This site asks a binder to cover a few small and aliphatic side chains while accommodating the lysines, arginines and serines around them, whose charges and hydroxyls are costly to bury without partners. The target is an HTH marR-type domain-containing protein from Alteromonadales, and the binder is a 65-residue minibinder. All structures and binding effects here are model predictions, so experiments could show something different.

Target sequence: MKIDLATFLPYQLTNVATRVSNDFAEVYQTKYGLNIPQWRILANLAQYGQSNAKDLCTQANMDKSTVSRAVKVLIDKGLVRSELNEQDKRAALLVLSQVGQNLYENIAPDALNWEKQLLSTLTNEEYEVLVSIFEKLNNKLKA

Starting binder: MPEFDVEAFRAASREERSDMAFDYVFSLMIEDLLSEETADRYDEYINDGDDDALIRAVERILEAQ

The predicted pose of the binder on its target:
């Protein structure tokens, strides 16, 4: 018995997710020179406010080497900065700089417009079913 | 110098120790608290995914204190 990869759900999901991610990346790569890991770190820092490097690995679902390289580039570009809390002095916390926050705010409308255009291929009913399917699968995979 | 919870590190599982070591080493690197040679060596450990080397790097730092 053989798996038909074209209809095997894990491969279907991976293929669609990869195509979505690559097409979405044009929103920020050409205009702003960010790659996918760099964008993910910016978006997660905008969402959570501050994170240490280990938490970024979890939040962005990226390994330590990928996070390390992306954060260094973002710091060099002045988009991310580190803070060492003098009172606490634990591991450095990463935050968006003001320039990084402004850049995120420029990208976010374009990202939402890109998403709207992608979803326009769906009816409202198809979109609601898609959301329900994601919820069901995520719940099934919870421990 | 970033503070490091030595007791938590020594009591942690290997997986937790590798995460703690990564955070500490990375903090030292981005705060420019390591020599260029040491920072390059530790960066190689991160790039190679060598968690054991990161743990040993932290142990060496702690021994020097």
């Amino acid at each position: 018995m053989k798996i038909d990869l074209a209809t095997f759900l894990p491969y279907q999901l991976t293929n669609v997710a990869t195509r979505v991610s690559n097409d979405f990346a044009e929103v920020y790569q050409t205009k702003y020179g960010l790659n996918i890991p760099q964008w993910r770190i910016l978006a997660n820092l905008a969402q959570y406010g501050q994170s240490n490097a280990k938490d970024l690995c979890t939040q962005a679902n990226m390994d330590k080497s990928t996070v390390s390289r992306a954060v260094k580039v973002l710091i060099d570009k002045g988009l991310v900065r580190s803070e060492l809390n003098e009172q606490d002095k634990r591991a450095a916390l990463l935050v968006l700089s003001q320039v990084g926050q402004n850049l995120y705010e420029n990208i976010a409308p374009d990202a939402l417009n890109w998403e709207k255009q992608l979803l326009s291929t769906l009816t409202n009913e198809e979109y609601e079913v898609l959301v329900s399917i994601f919820e069901k699968l995520n719940n099934k995979l919870k421990a | 110098m970033p503070e490091f919870d030595v007791e938590a590190f020594r009591a942690a599982s290997r997986e937790e120790r590798s995460d703690m070591a990564f955070d500490y080493v990375f903090s030292l690197m981005i705060e420019d608290l390591l020599s260029e040679e040491t920072a390059d060596r530790y960066d190689e450990y991160i790039n190679d995914g060598d968690d054991d080397a990161l743990i040993r790097a932290v142990e060496r730092i702690l021994e020097a204190q």

Mutations always refer to the binder.

## Trial 1: M1D+P2I+F22A

Met1 and Pro2, in the binder's opening loop, only graze the target, while Phe22 in helix 2 rests against target Ala53, Lys54 and Lys64. Binding-wise, the variant is predicted to be severely impaired. It cannot be placed reliably, plausibly because alanine leaves the ring's space empty. The starting design stays.

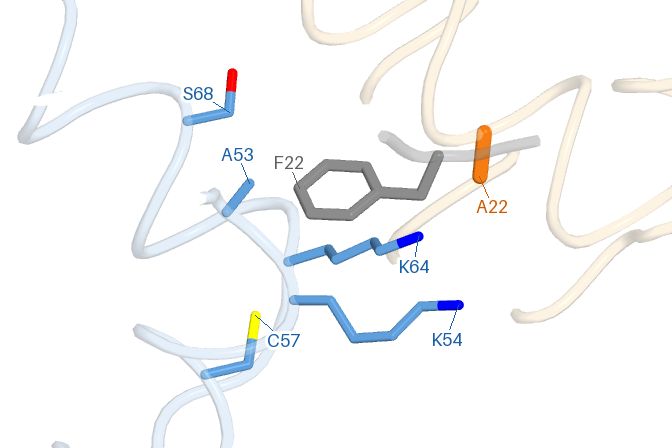
F22A beside target Ala53, Lys54 and Lys64, with the old side chain gray, the new one orange and target residues blue. Dashes in these pictures mark polar contacts in a single prediction; the discussion ignores those that don't recur across predictions.

## Trial 2: E3W+S18Q+M29D

Loop residue Glu3 shares a backbone hydrogen bond with target Lys89; Ser18 and Met29 in helix 2 brush target Lys64 and Lys72, respectively. So here's the deal: this variant is predicted to bind far worse and is dropped. No dependable complex emerges, leaving the cause unclear.

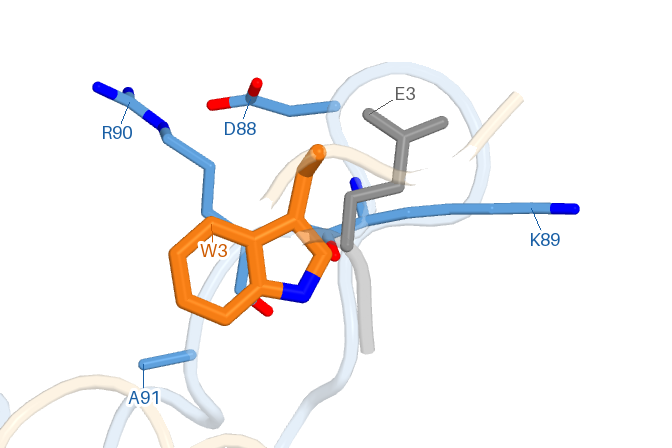
E3W laid onto the earlier pose, near target Asp88, Lys89 and Arg90.

## Trial 3: M1G+R14H+N47D

Met1 grazes target Leu84, Arg14 in helix 2 has no lasting contact, and Asn47 in helix 3 just reaches target Ser65 and Arg69. The mutant's predicted classification is affinity-enhancing, and it becomes the best design so far. Asp47 forms a salt bridge with target Arg69, while Gly1 and His14 stay off the interface. The new charge pair is the likeliest contributor, though it is not tested alone.

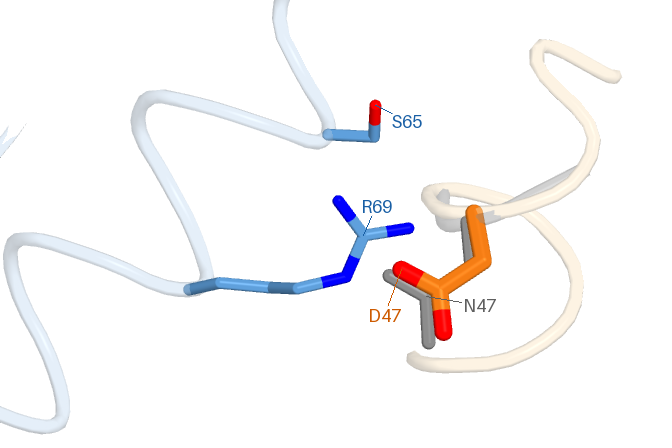
N47D with target Ser65 and Arg69.

## Trial 4: F22W+D23L+D40K+D52S

Phe22 lies against target Ala53, Lys54 and Lys64, and neighbouring Asp23 hydrogen-bonds to the target's Lys54 backbone. Binder Asp40 and Asp52 make no lasting contact. Predicted affinity goes down sharply, and the variant is discarded. Trp22 reaches target Cys57 and Ser68, but Leu23 cannot make the backbone bond, and binder Phe26 and Asp43 lose target Lys72. The extra ring surface apparently fails to repay these losses.

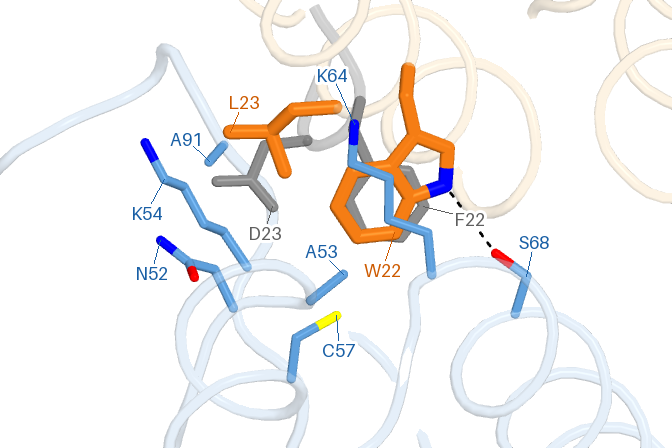
F22W+D23L among target Asn52, Lys54, Cys57, Lys64 and Ser68.

## Trial 5: D5S+E31D+D47I

Loop residue Asp5 skims target Lys89, Glu31 in helix 2 hydrogen-bonds to target Ser82, and Asp47 pairs with target Arg69. Modelled binding is impaired, so the mutations are not kept. Asp31 preserves the hydrogen bond, but Ile47 only brushes target Ser65, which points to the missing salt bridge as a likely cost.

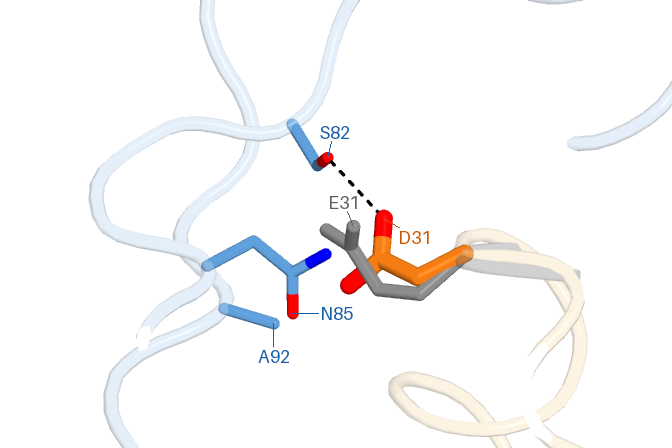
E31D near target Ser82, Asn85 and Ala92.

## Trial 6: E3R+F22Y+I30V+D47S

Glu3 now grazes target Arg90, Phe22 covers target Ala53, Lys54 and Lys64, Ile30 in helix 2 meets target Ile75, and Asp47 pairs with target Arg69. The upshot is much weaker predicted binding, and the variant is set aside. Tyr22 bonds to the target's Lys64 backbone and Val30 still reaches Ile75, but Ser47 gives up the salt bridge and binder Phe26 leaves target Lys72. Those losses may outweigh the gains.

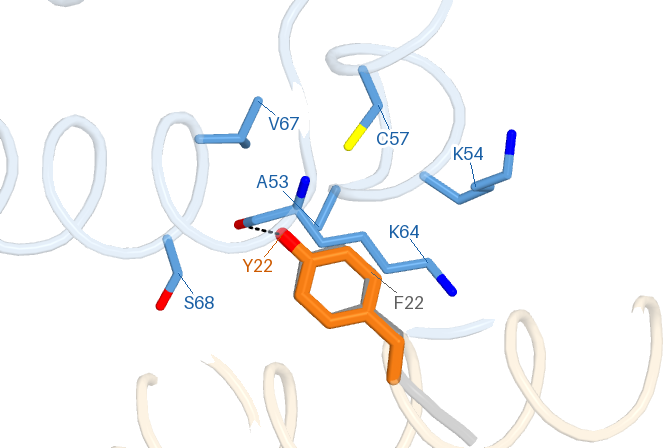
F22Y beside target Ala53, Cys57 and Lys64.

## Trial 7: R17K+D43H+D47N+D51E

Arg17 sits off the interface. Asp43 and Asp47 in helix 3 and Asp51 in helix 4 form salt bridges with target Lys72, Arg69 and Lys64, respectively. The prediction classes this mutant as affinity-reducing, and it is dropped. The binder shifts, bringing His43 and Asn47 to target Ser82 and Glu51 near the like-charged target Asp76. The aspartates may together have helped set its orientation.

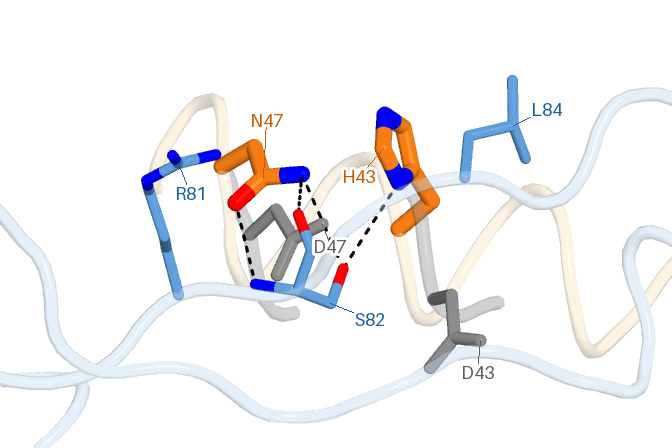
D43H+D47N near target Arg81, Ser82 and Leu84, with the old binder laid onto the new pose.

## Trial 8: D19I+D23R+I30H+D43E

Asp19 in helix 2 pairs with target Lys64, Asp23 bonds to the target's Lys54 backbone, Ile30 meets target Ile75, and Asp43 pairs with target Lys72. Predicted affinity falls steeply, and nothing is kept. No reliable binding geometry is found. Removing acids and adding arginine beside target lysines probably turns attraction into repulsion.

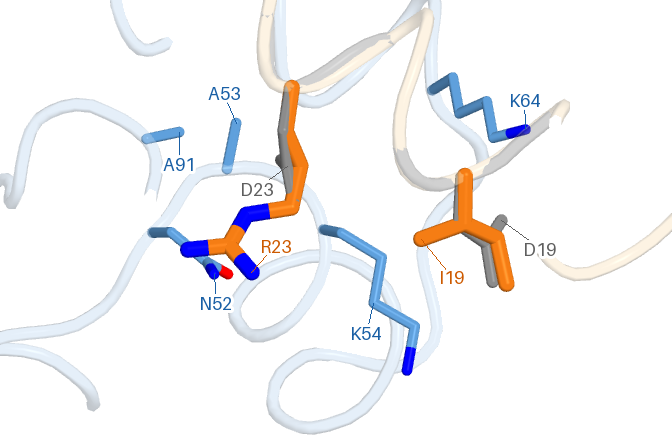
D23R+D19I laid onto the earlier pose, beside target Asn52, Lys54 and Lys64.

## Trial 9: S18Y+D19Y+F22E+D43Y

Ser18 brushes target Lys64, Asp19 and Phe22 both engage target Lys54 and Lys64, and Asp43 pairs with target Lys72. Binding-wise, the variant is computed to be badly impaired and is discarded. In a shifted pose, Glu22 pairs with target Lys64 and Tyr43 bonds to target Ser68, while binder Asp23 loses its backbone bond. A salt bridge seems a poor substitute for the original ring packing.

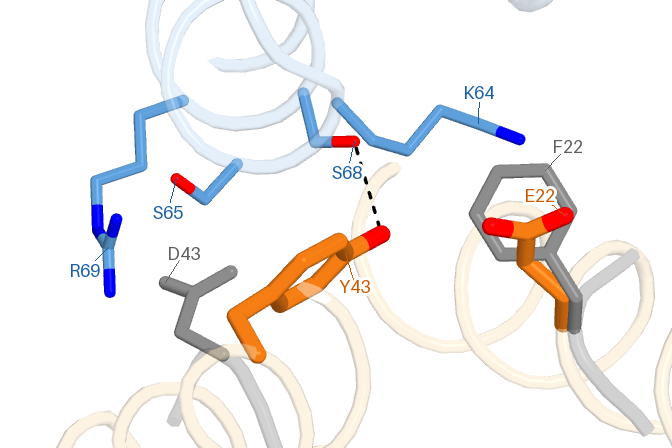
D43Y+F22E near target Lys64, Ser65 and Ser68, with the old binder laid onto the new pose.

## Trial 10: D5E+D23P+D51L

Asp5 skims target Lys89, Asp23 holds the target's Lys54 backbone, and Asp51 pairs with target Lys64. This one is expected to bind far worse and is not kept. It finds no convincing placement. Proline lacks the hydrogen-bonding side chain and may distort helix 2, while leucine cannot balance a lysine's charge.

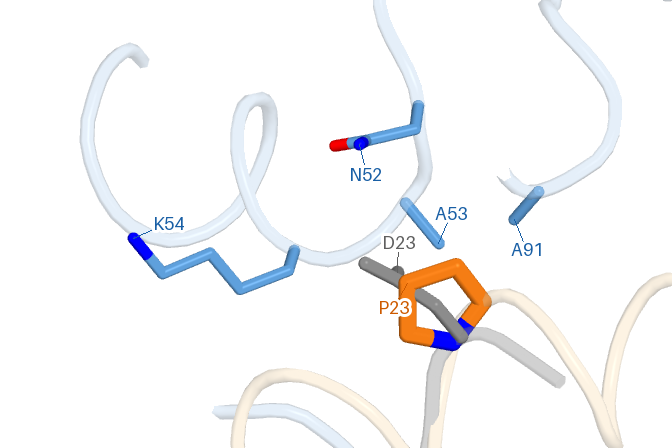
D23P laid onto the earlier pose, near target Asn52, Ala53 and Lys54.

## Trial 11: E3K+F22M+E31S

Glu3 grazes target Arg90, Phe22 rests on target Ala53, Lys54 and Lys64, and Glu31 bonds to target Ser82. The computed classification is strongly affinity-reducing, and the mutant is dropped. Its placement is uncertain. Flexible methionine may replace a flat ring poorly, and Lys3 brings positive charge toward a basic target loop.

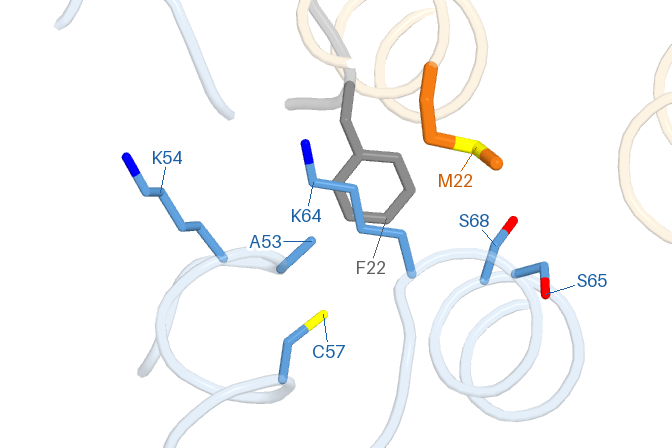
F22M among target Ala53, Lys54, Cys57 and Lys64.

## Trial 12: F26H+E31S+I46Y

Phe26 in helix 2 nestles among target Ala53, Ser68, Val71 and Lys72. Glu31 bonds to target Ser82, and Ile46 in helix 3 leans on target Lys64 and Ser65. Predicted affinity goes far down, so the variant is rejected. No trustworthy complex results. Histidine is probably too polar for this largely nonpolar patch, and Tyr46 may add crowding.

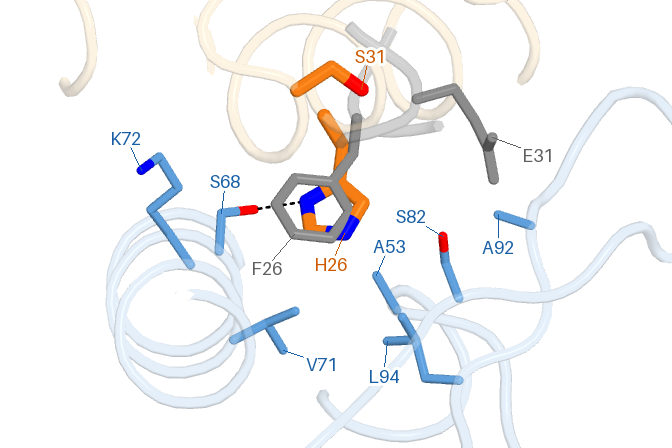
F26H+E31S with target Ala53, Val71, Lys72 and Ser82.

## Trial 13: S18G+D23Q+S27N+D43Q

Ser18 brushes target Lys64. Further along helix 2, Asp23 and Ser27 bond to the target backbone at Lys54 and Ala92, respectively, while Asp43 pairs with target Lys72. Binding-wise, the variant is predicted to be improved, and it becomes the best design so far.

Gln23 bonds to the backbone of target Ala53 as well as Lys54. Gln43 trades the salt bridge for hydrogen bonds to target Ser68 and Lys72 and lies against Arg69. Binder Asp5 and Asp47 pick up target Arg90 and Ser65, respectively, although Asn27 loses its backbone bond. Glutamine's reach and its ability to both donate and accept hydrogen bonds may suit these sites, but no mutation is isolated.

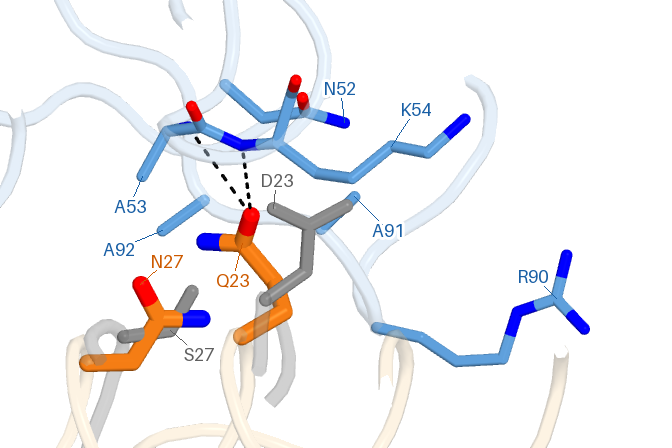
D23Q+S27N near target Asn52, Ala53, Lys54 and Ala92.

## Trial 14: F22G+M29I

Phe22 now sits against target Ala53 and Lys64, and Met29 just reaches target Lys72. Here's the deal with this pair: predicted binding is far worse, and neither is kept. The binder has no well-defined placement, most likely because glycine removes the ring and weakens the helix, though Ile29 could contribute.

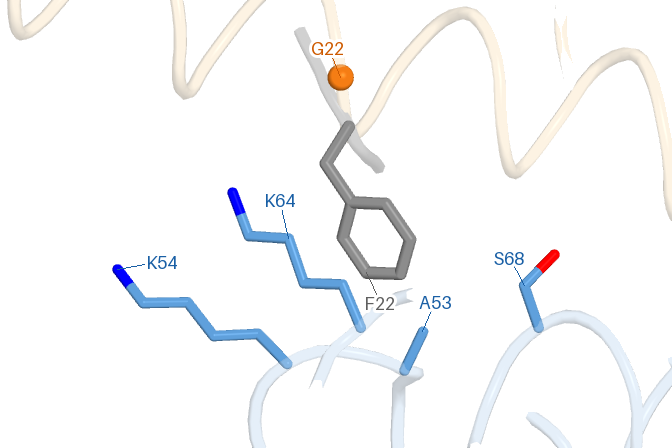
F22G beside target Ala53, Lys54, Lys64 and Ser68.

## Trial 15: N27S+E31M

Asn27 only skims target Arg90 and Ala92, and Glu31 now makes slight contact with target Ser82. The mutant is classed as affinity-enhancing in the prediction and becomes the best design so far. Ser27 restores the bond to the target's Ala92 backbone, Met31 lies across target Leu84 and Ala92, and binder Glu3 regains its backbone bond with target Lys89. A short hydroxyl and a flexible nonpolar chain seem to fit this surface well together.

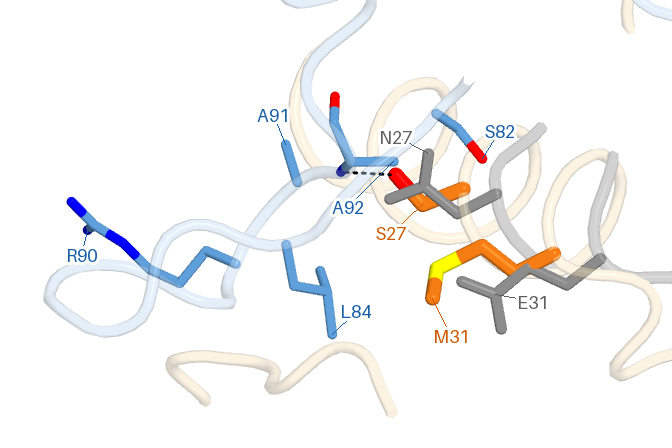
N27S+E31M with target Ser82, Leu84 and Ala92.

## Trial 16: G1P+E44Q

Gly1 grazes target Leu84 and Lys89, and Glu44 in helix 3 has no lasting target partner. Predicted affinity stays about the same, so the best design so far stands. Pro1 only brushes target Leu84 and Gln44 remains off the interface, suggesting that both positions are peripheral.

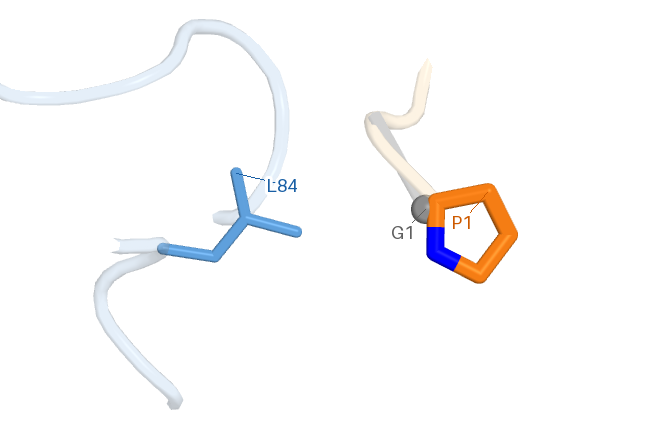
G1P near target Leu84.

## Trial 17: G1F+E3K+G18W+D47N

Gly1 and Gly18 touch the target only lightly, Glu3 bonds to the target's Lys89 backbone, and Asp47 engages target Ser65 and Arg69. Modelled binding is heavily impaired, and the variant is discarded. Lys3 keeps the backbone bond and Trp18 meets target Lys64, but binder Asp51 loses its salt bridge to that lysine, and Asn47 offers target Arg69 only a hydrogen bond. Poorer charge matching is a plausible cause.

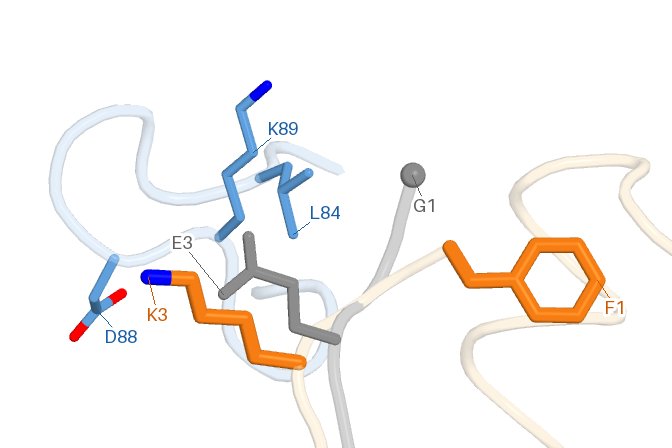
E3K+G1F near target Leu84, Asp88 and Lys89.

## What the predictions favor

The overall best design comes from trial 15. It has a confidently modelled interface and is predicted to bind far better than the start. It carries M1G+R14H+S18G+D23Q+E31M+D43Q+N47D, with position 27 back at serine.

Final binder: GPEFDVEAFRAASHEERGDMAFQYVFSLMIMDLLSEETADRYQEYIDDGDDDALIRAVERILEAQ

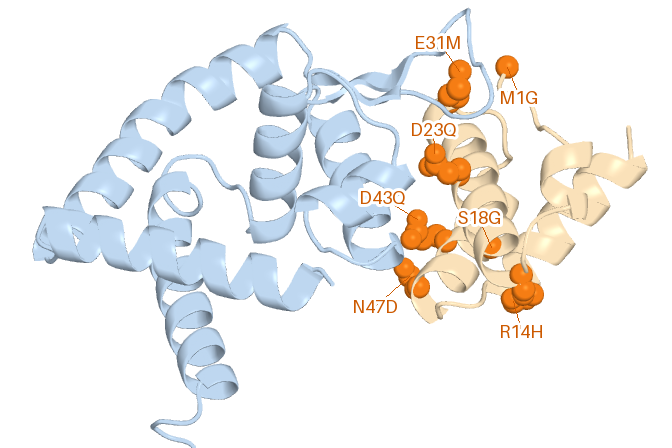
The whole final complex, with the target pale blue, the binder pale orange and side chains that differ from the start as orange spheres.

The predictions favor a nonpolar core of binder Phe22, Phe26 and Ile30 against target Ala53, Val71, Ile75 and nearby lysines, flanked by binder Met31 and Ile46. Around it, they favor neutral hydrogen-bonding side chains: Gln23 and Ser27 for the target backbone, and Gln43 for target Ser68 and Lys72. Acids fit at binder positions 19 and 51, facing target Lys64, and at 47, facing target Arg69.

Because mutations come in groups, the cautions are inferences. Every variant replacing Phe22 is predicted to bind far worse, even with another aromatic ring. The predictions also argue against removing the charge of Asp47, placing leucine, arginine or proline at binder position 23, making position 26 polar, or putting a positive charge at position 3, near target Lys89 and Arg90.